Side chain by side chain: a minibinder for NADH dehydrogenase

The target is an NADH dehydrogenase from Rhodobacterales, or possibly one domain of it: MRNLMIAAIAATGLTGPATAQGLADEAEITNGLLVVGMAYEISRQCDDIDARTFQGIRTLLNLKSRARDLGYSSDEVDAYIDDDAQKDRLEAIARRQLVQLGAVTGDPDSYCTVGRDQIAKGSGVGRLLR

The starting design is a 68-residue minibinder: QKEEDERDRKLLLAFLKAIEKNDEPEEGQEFFKQFAKSVLKTGKYFEVNDYDVALIAQYVERIKKKNQ

Predicted structure:
Amino acid sequence: MRNLMIAAIAATGLTGPATAQGLADEAEITNGLLVVGMAYEISRQCDDIDARTFQGIRTLLNLKSRARDLGYSSDEVDAYIDDDAQKDRLEAIARRQLVQLGAVTGDPDSYCTVGRDQIAKGSGVGRLLR
Amino acid sequence: QKEEDERDRKLLLAFLKAIEKNDEPEEGQEFFKQFAKSVLKTGKYFEVNDYDVALIAQYVERIKKKNQ
């Protein structure tokens, strides 16, 4: 899956049998991925706002490093980040958070308003935008 | 798989070209230029996650559009 898009996807109860779902429970890691996804979606919808590409990639590298500091292997981290069900779930969460911030589905200009507000606030999302 | 790797390879080559064409350098771009070169040399495309691919594709398209 090459494009990260926010889509309307129902939440799933994908819990592994005896395996730890530990990375899904690490709020710092999951919230970091949500922030990158939200910035990406804002920049995708709003022609006037760009994602800070290199800061986004660095954020992803830092999240992987943090996950390793918490005790997860590189293989576990890579599998989590690229898991289709996990990405679909996070995309649904990111979409709902953007709507809560004022984004209107089907209205690209509403994403510009949200993005400008996030930039002005200096939020995690805003710091990945320009 | 081989087709996904070929797509990642082409994207990373386009990324390097887009970095060269961008006359407004971003902080950190030299590090990620070397990262992309390393992946191309080693063939370890699993080091580029789907979030990276999305951001890189956006960047390439933005630079392409800016130069038209």

The site is mostly helical. Target F54, I57 and L61 form a hydrophobic patch, while the binder's third helix reaches from target I81, D82 and K87, past Y40, to the target loop holding D50 and A51. All structures and binding outcomes here are computed, and none is measured. Each trial modifies the baseline, the best design up to that point.

What does I56M do in the binder's third helix, where isoleucine rests against target I57? Predicted affinity rises sharply, and the variant becomes the baseline. Methionine touches the same residue, so the contacts alone do not explain the gain. Its flexible, unbranched chain may fit more comfortably or suit the helix better.

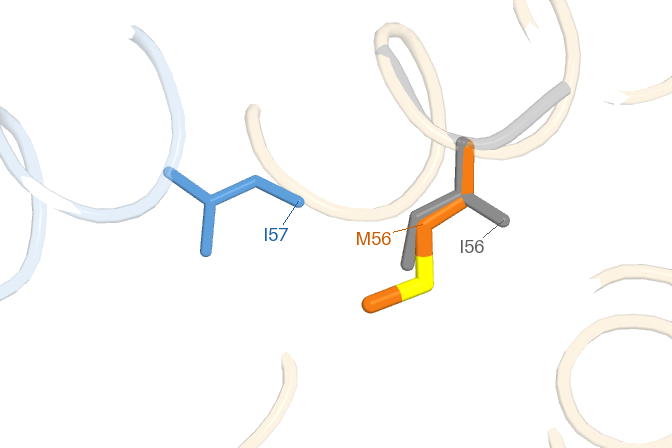
Binder I56M beside target I57, with the old side chain in gray, the new one in orange and the target in blue. Here and below, any dashes link polar atoms that lie close in one sampled model; the text follows the consensus of the predictions, so the two can differ.

What about D8K in the first helix, where aspartate has no lasting target contact, with F46P in a loop that grazes target D78? The pair comes out ahead in the prediction, and both are kept. Binder K8 brushes target D82, P46 still grazes target D78, and binder Y51 gains contact with target V36. The benefit may be indirect, and neither substitution can claim it alone.

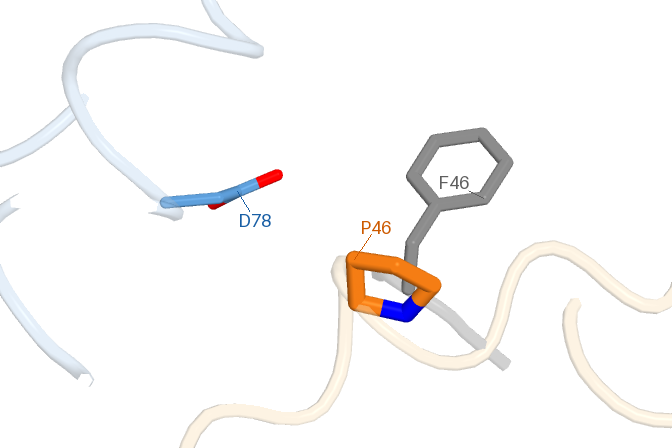
Binder F46P next to target D78.

How does Y59A fare, replacing a third-helix tyrosine that lies against target T53 and F54? Predicted binding is much weaker, and the baseline stands. The binder can no longer be placed reliably, probably because alanine's methyl group cannot cover the surface the ring did.

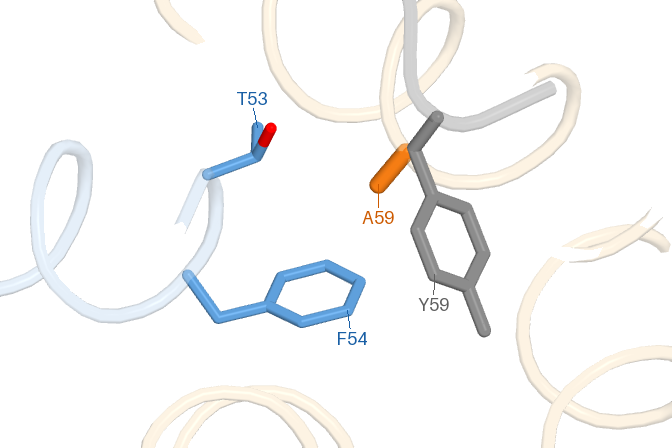
Binder Y59A with target T53 and F54.

What happens with E27I, at a loop residue skimming target F54, and A54M, at a third-helix residue set against target Y40? The variant ranks far lower and is dropped. No convincing bound arrangement emerges. Methionine may be too large for the space beside target Y40, though the loop substitution could also be responsible.

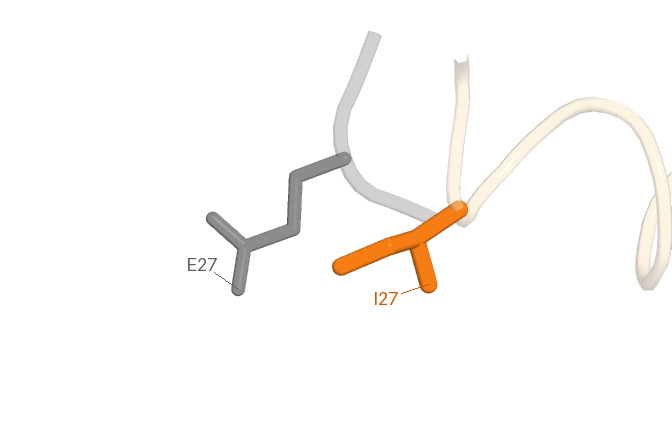
Binder E27I overlaid on the baseline's pose, with no target residue close enough to draw.

Binder D50, at the start of the third helix, forms a salt bridge with target K87 and a backbone hydrogen bond to the similarly charged target D82. What does D50V do? Predicted affinity falls steeply, so aspartate stays. Valine keeps the backbone bond and touches target I81 and K87, but a branched, nonpolar side chain may be poorly suited to a helix start amid charged neighbors.

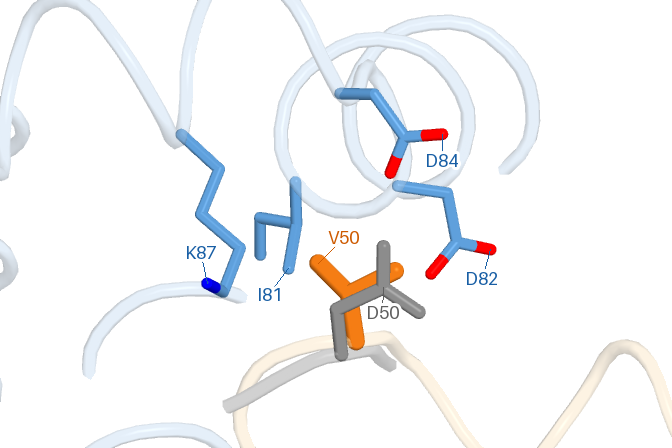
Binder D50V among target I81, D82, D84 and K87.

Binder loop residue E26 touches target F54 and pairs with target R130, while binder N49, in another loop, leans on target I81. How do E26D and N49D perform together? They come out far behind in the prediction and are set aside, with no dependable pose to inspect. The shorter D26 might miss its arginine partner, or D49 might bring unwelcome negative charge near target D82.

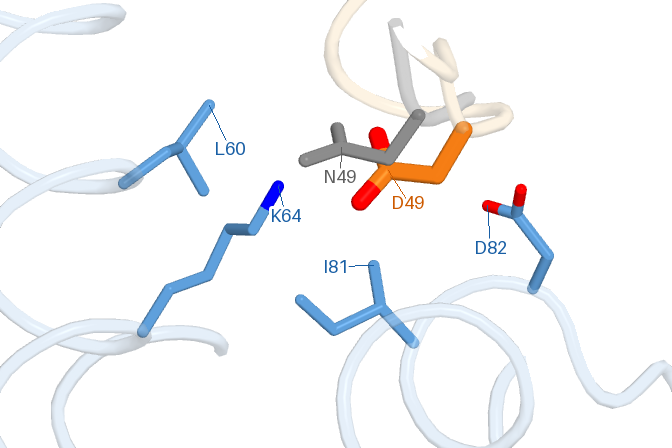
Binder N49D overlaid on the baseline's pose, near target L60, K64, I81 and D82.

What of Q29L and F31M in the second helix, where the old residues meet target F54 and L61, respectively? The combination is predicted to be very damaging and is not kept. The binder's placement becomes uncertain, so contacts offer no explanation. Losing either glutamine's polar amide or phenylalanine's flat ring could change how this helix sits.

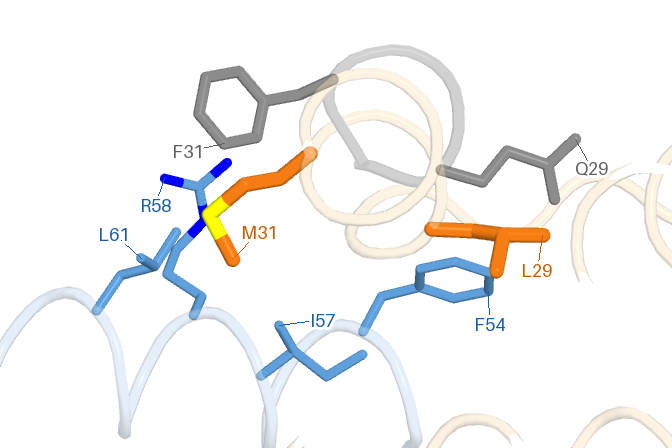
Binder F31M and Q29L overlaid on the baseline's pose, with target F54, I57, R58 and L61.

Binder Q58, in the third helix, lies along target Y40 and hydrogen bonds to target S43. What follows from Q58F? Predicted binding is far weaker, and glutamine remains. The variant finds no well-defined position on the target. A rigid phenyl ring cannot supply that hydrogen bond and may also crowd the site.

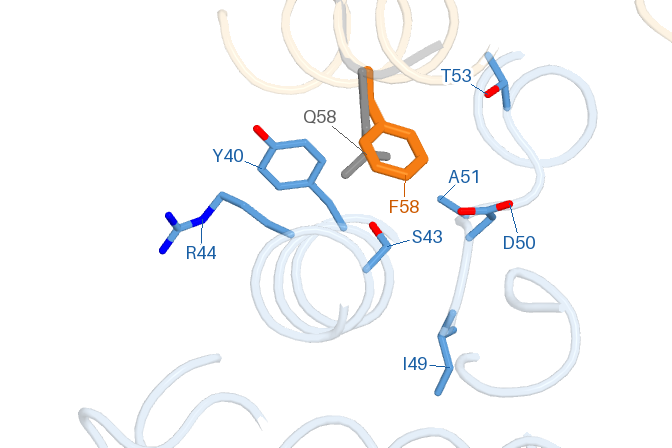
Binder Q58F overlaid on the baseline's pose, with target residues including Y40, S43 and R44.

In the same helix, binder D52 grazes target I57 and L60, and binder R62 forms a salt bridge with target D50 and a hydrogen bond with target T53. Where do D52L and R62V leave the design? It ranks much lower, and the baseline holds. Leucine settles against target I57 and L60, and some contacts appear elsewhere, but V62 has no stable partner and binder M56 loses target I57. Better hydrophobic packing plausibly fails to repay the loss of arginine's polar bonds.

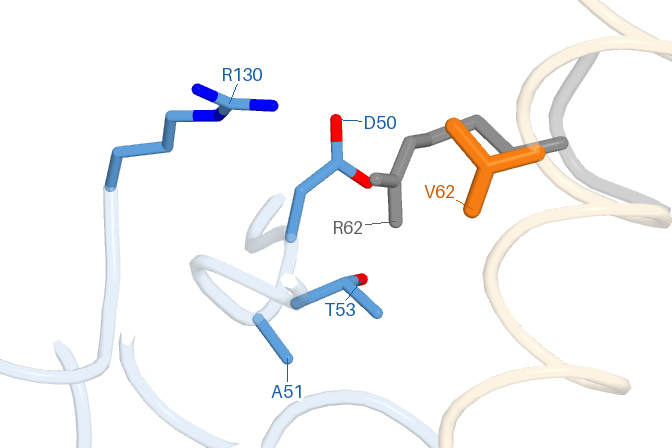
Binder R62V with target D50, A51, T53 and R130.

What is the effect of L55F and M56R, at third-helix neighbors that both touch target I57, with L55 also covering target G56? Predicted affinity falls a long way, so neither is retained. The binder shifts, both new side chains lack steady contacts, and binder F31 and Y51 lose target L61 and I81, respectively. Extra bulk, a charge on a hydrophobic patch, or both may be the cause.

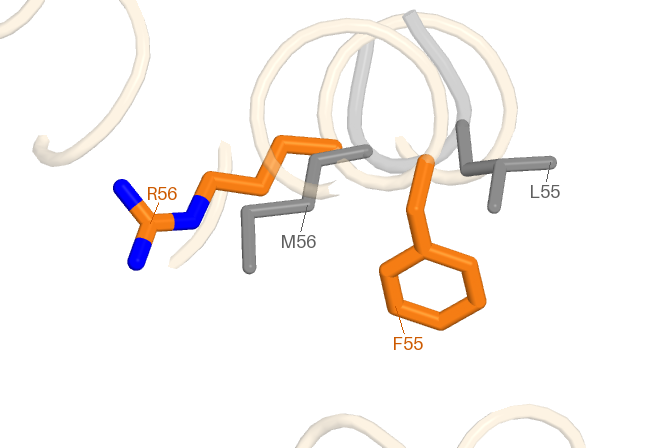
Binder L55F and M56R with the old binder overlaid on the new pose and no target residue close enough to draw.

How about K8Q and N49M, where the first-helix lysine brushes target D82 and the loop asparagine touches target I81? This variant comes out well behind in the prediction and is discarded. Binder Q8 has no regular partner, while M49 reaches target L33, L60, K64 and I81. Among other shifts, binder D50 loses its backbone bond to target D82, and binder E47 approaches that same acid. These rearrangements may cost more than the added packing earns.

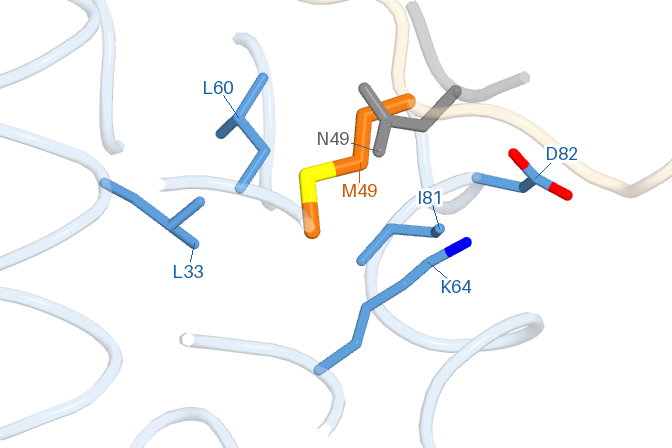
Binder N49M among target L33, L60, K64, I81 and D82.

In the second helix, binder F31 touches target L61, and binder F32 spans target F54, I57, R58 and L61. What do F31E and F32I bring? Predicted binding is much stronger, and both enter the baseline. Binder E31 forms a salt bridge with target R58, while I32 keeps target F54, I57 and R58. Binder F15 also gains target T53, and binder F35 gains target I57. Trimming the bulky rings may let the helices seat better, though the substitutions' separate effects are unknown.

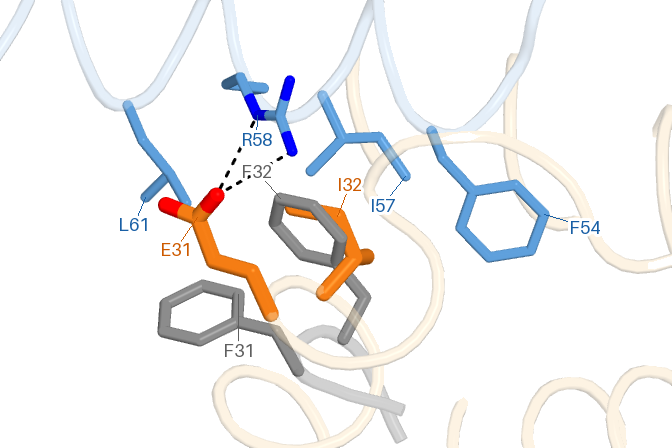
Binder F32I and F31E facing target F54, I57, R58 and L61.

Binder loop residue E27 now hydrogen bonds to target Q55, and Y51 in the third helix nestles among target L33, V36, L60 and I81. How does the design respond to E27K with Y51E? It ranks far lower, leaving the baseline in place. There is no trustworthy pose. Putting a carboxylate in a hydrophobic pocket is a likely cause, although the charge reversal at binder position 27 may contribute.

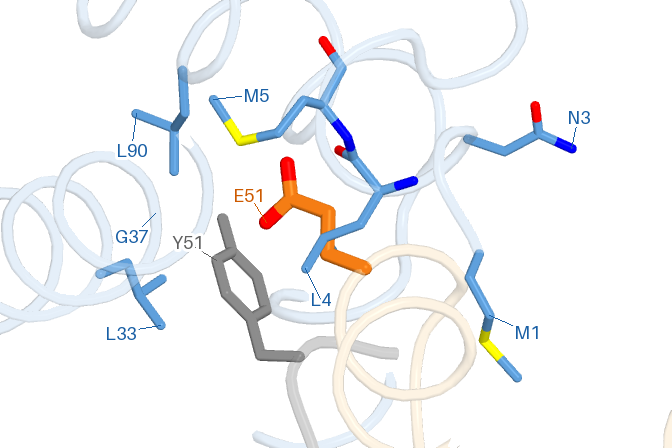
Binder Y51E overlaid on the baseline's pose, with target residues including L33, G37 and L90.

Does P46Y matter, at the loop proline that lightly touches target D78? Predicted affinity is essentially unchanged, and the baseline keeps proline. Tyrosine makes the same glancing contact, suggesting that this peripheral position has no special need for proline's rigidity.

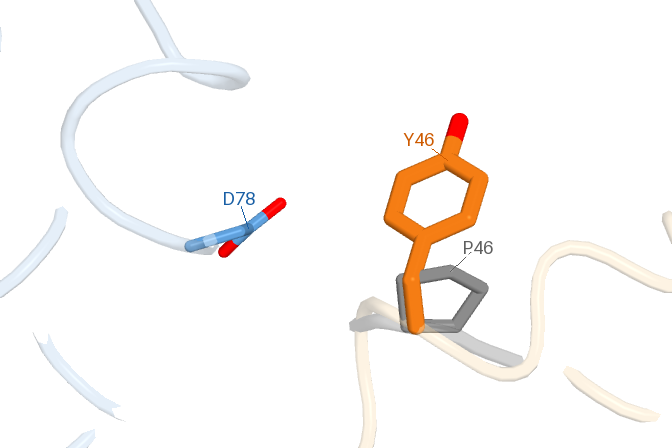
Binder P46Y beside target D78.

What if P46A, at that same spot, accompanies E31N, at the second-helix glutamate paired with target R58? The substitutions are predicted to be tolerated, ranking about level, and are not carried forward. Binder A46 still skims target D78, while N31 loses the salt bridge and only brushes target L61. The bridge therefore looks dispensable, and the earlier gain may owe more to removing one or both phenylalanines.

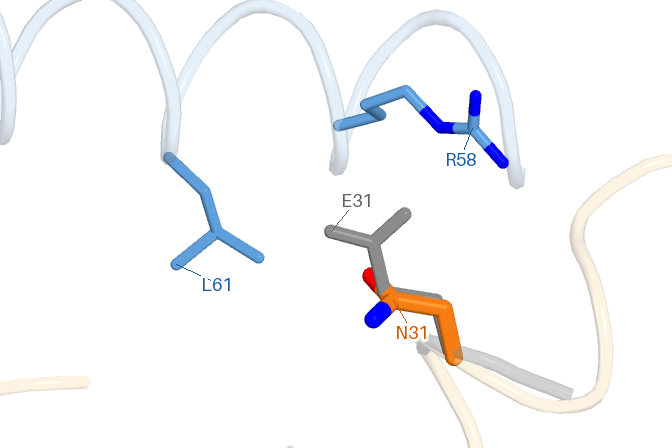
Binder E31N with target R58 and L61.

In the third helix, binder A57 has no consistent target contact, while binder Q58 engages target Y40 and S43. How do A57Q and Q58R compare? They rank about the same as the baseline, which stays. The new glutamine has no steady partner either. The arginine lies on target Y40 and hydrogen bonds to both the side chain and backbone of target S43. Unlike phenylalanine, it seems to preserve the useful combination of a flexible stem and a polar tip.

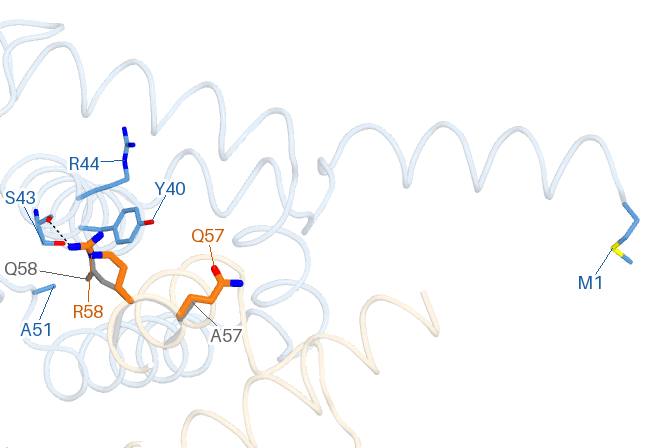
Binder Q58R and A57Q with target residues including Y40, S43 and R44.

What comes of A57I at that unengaged position together with D50R, replacing the binder aspartate that contacts target D82 and K87? Predicted binding holds roughly steady, and the baseline is unchanged. The isoleucine makes no lasting target contact. The arginine keeps the backbone bond to target D82 and forms a salt bridge with target D84, though it sits near the positive target K87. Set beside the valine result, this suggests that polarity or shape matters more here than the sign of the charge.

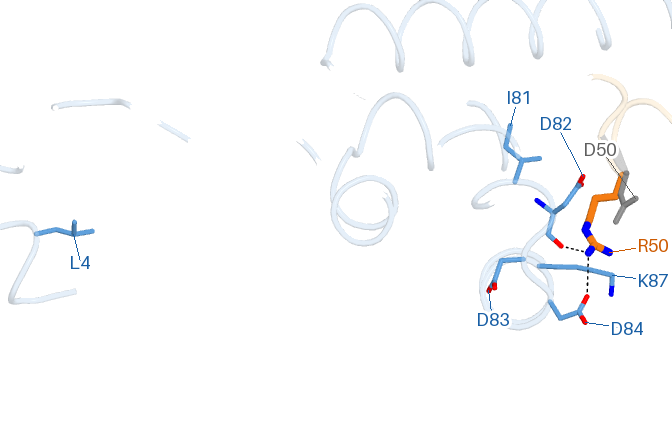
Binder D50R with target residues including D82, D84 and K87.

The best design overall carries D8K, F31E, F32I, F46P and I56M, and ranks far higher than the start in the prediction: QKEEDERKRKLLLAFLKAIEKNDEPEEGQEEIKQFAKSVLKTGKYPEVNDYDVALMAQYVERIKKKNQ

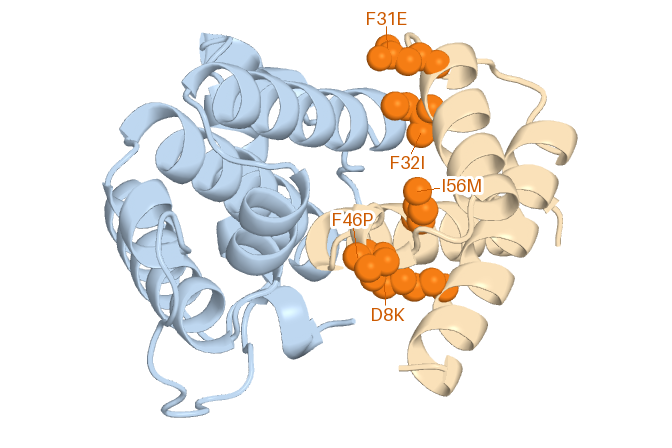
The whole final complex, with the target in pale blue, the binder in pale orange and side chains that differ from the start as orange spheres.

The predictions favor a binder whose third helix carries much of the interface. Its hydrophobic face has Y51 in the pocket around target L33 and I81, a small A54 against target Y40, L55 and a flexible M56 on target I57, and an aromatic Y59 over target T53 and F54. In the second helix, isoleucine at 32 with a polar residue at 31 is preferred to paired phenylalanines. Among these positions, only 56 and 59 are tested alone, so the other preferences are less certain.

Around that core, the predictions favor polar binder residues: aspartate or arginine at 50 with its backbone bond to target D82, glutamine or arginine at 58 to reach target S43, and probably arginine at 62 facing target D50. Binder positions 46 and 57 appear permissive, while E26, Q29 and N49 are safest left alone. The predictions argue against putting charge into the hydrophobic core, shrinking Y59 to alanine, or making binder positions 50, 58 and 62 hydrophobic, even when new contacts appear.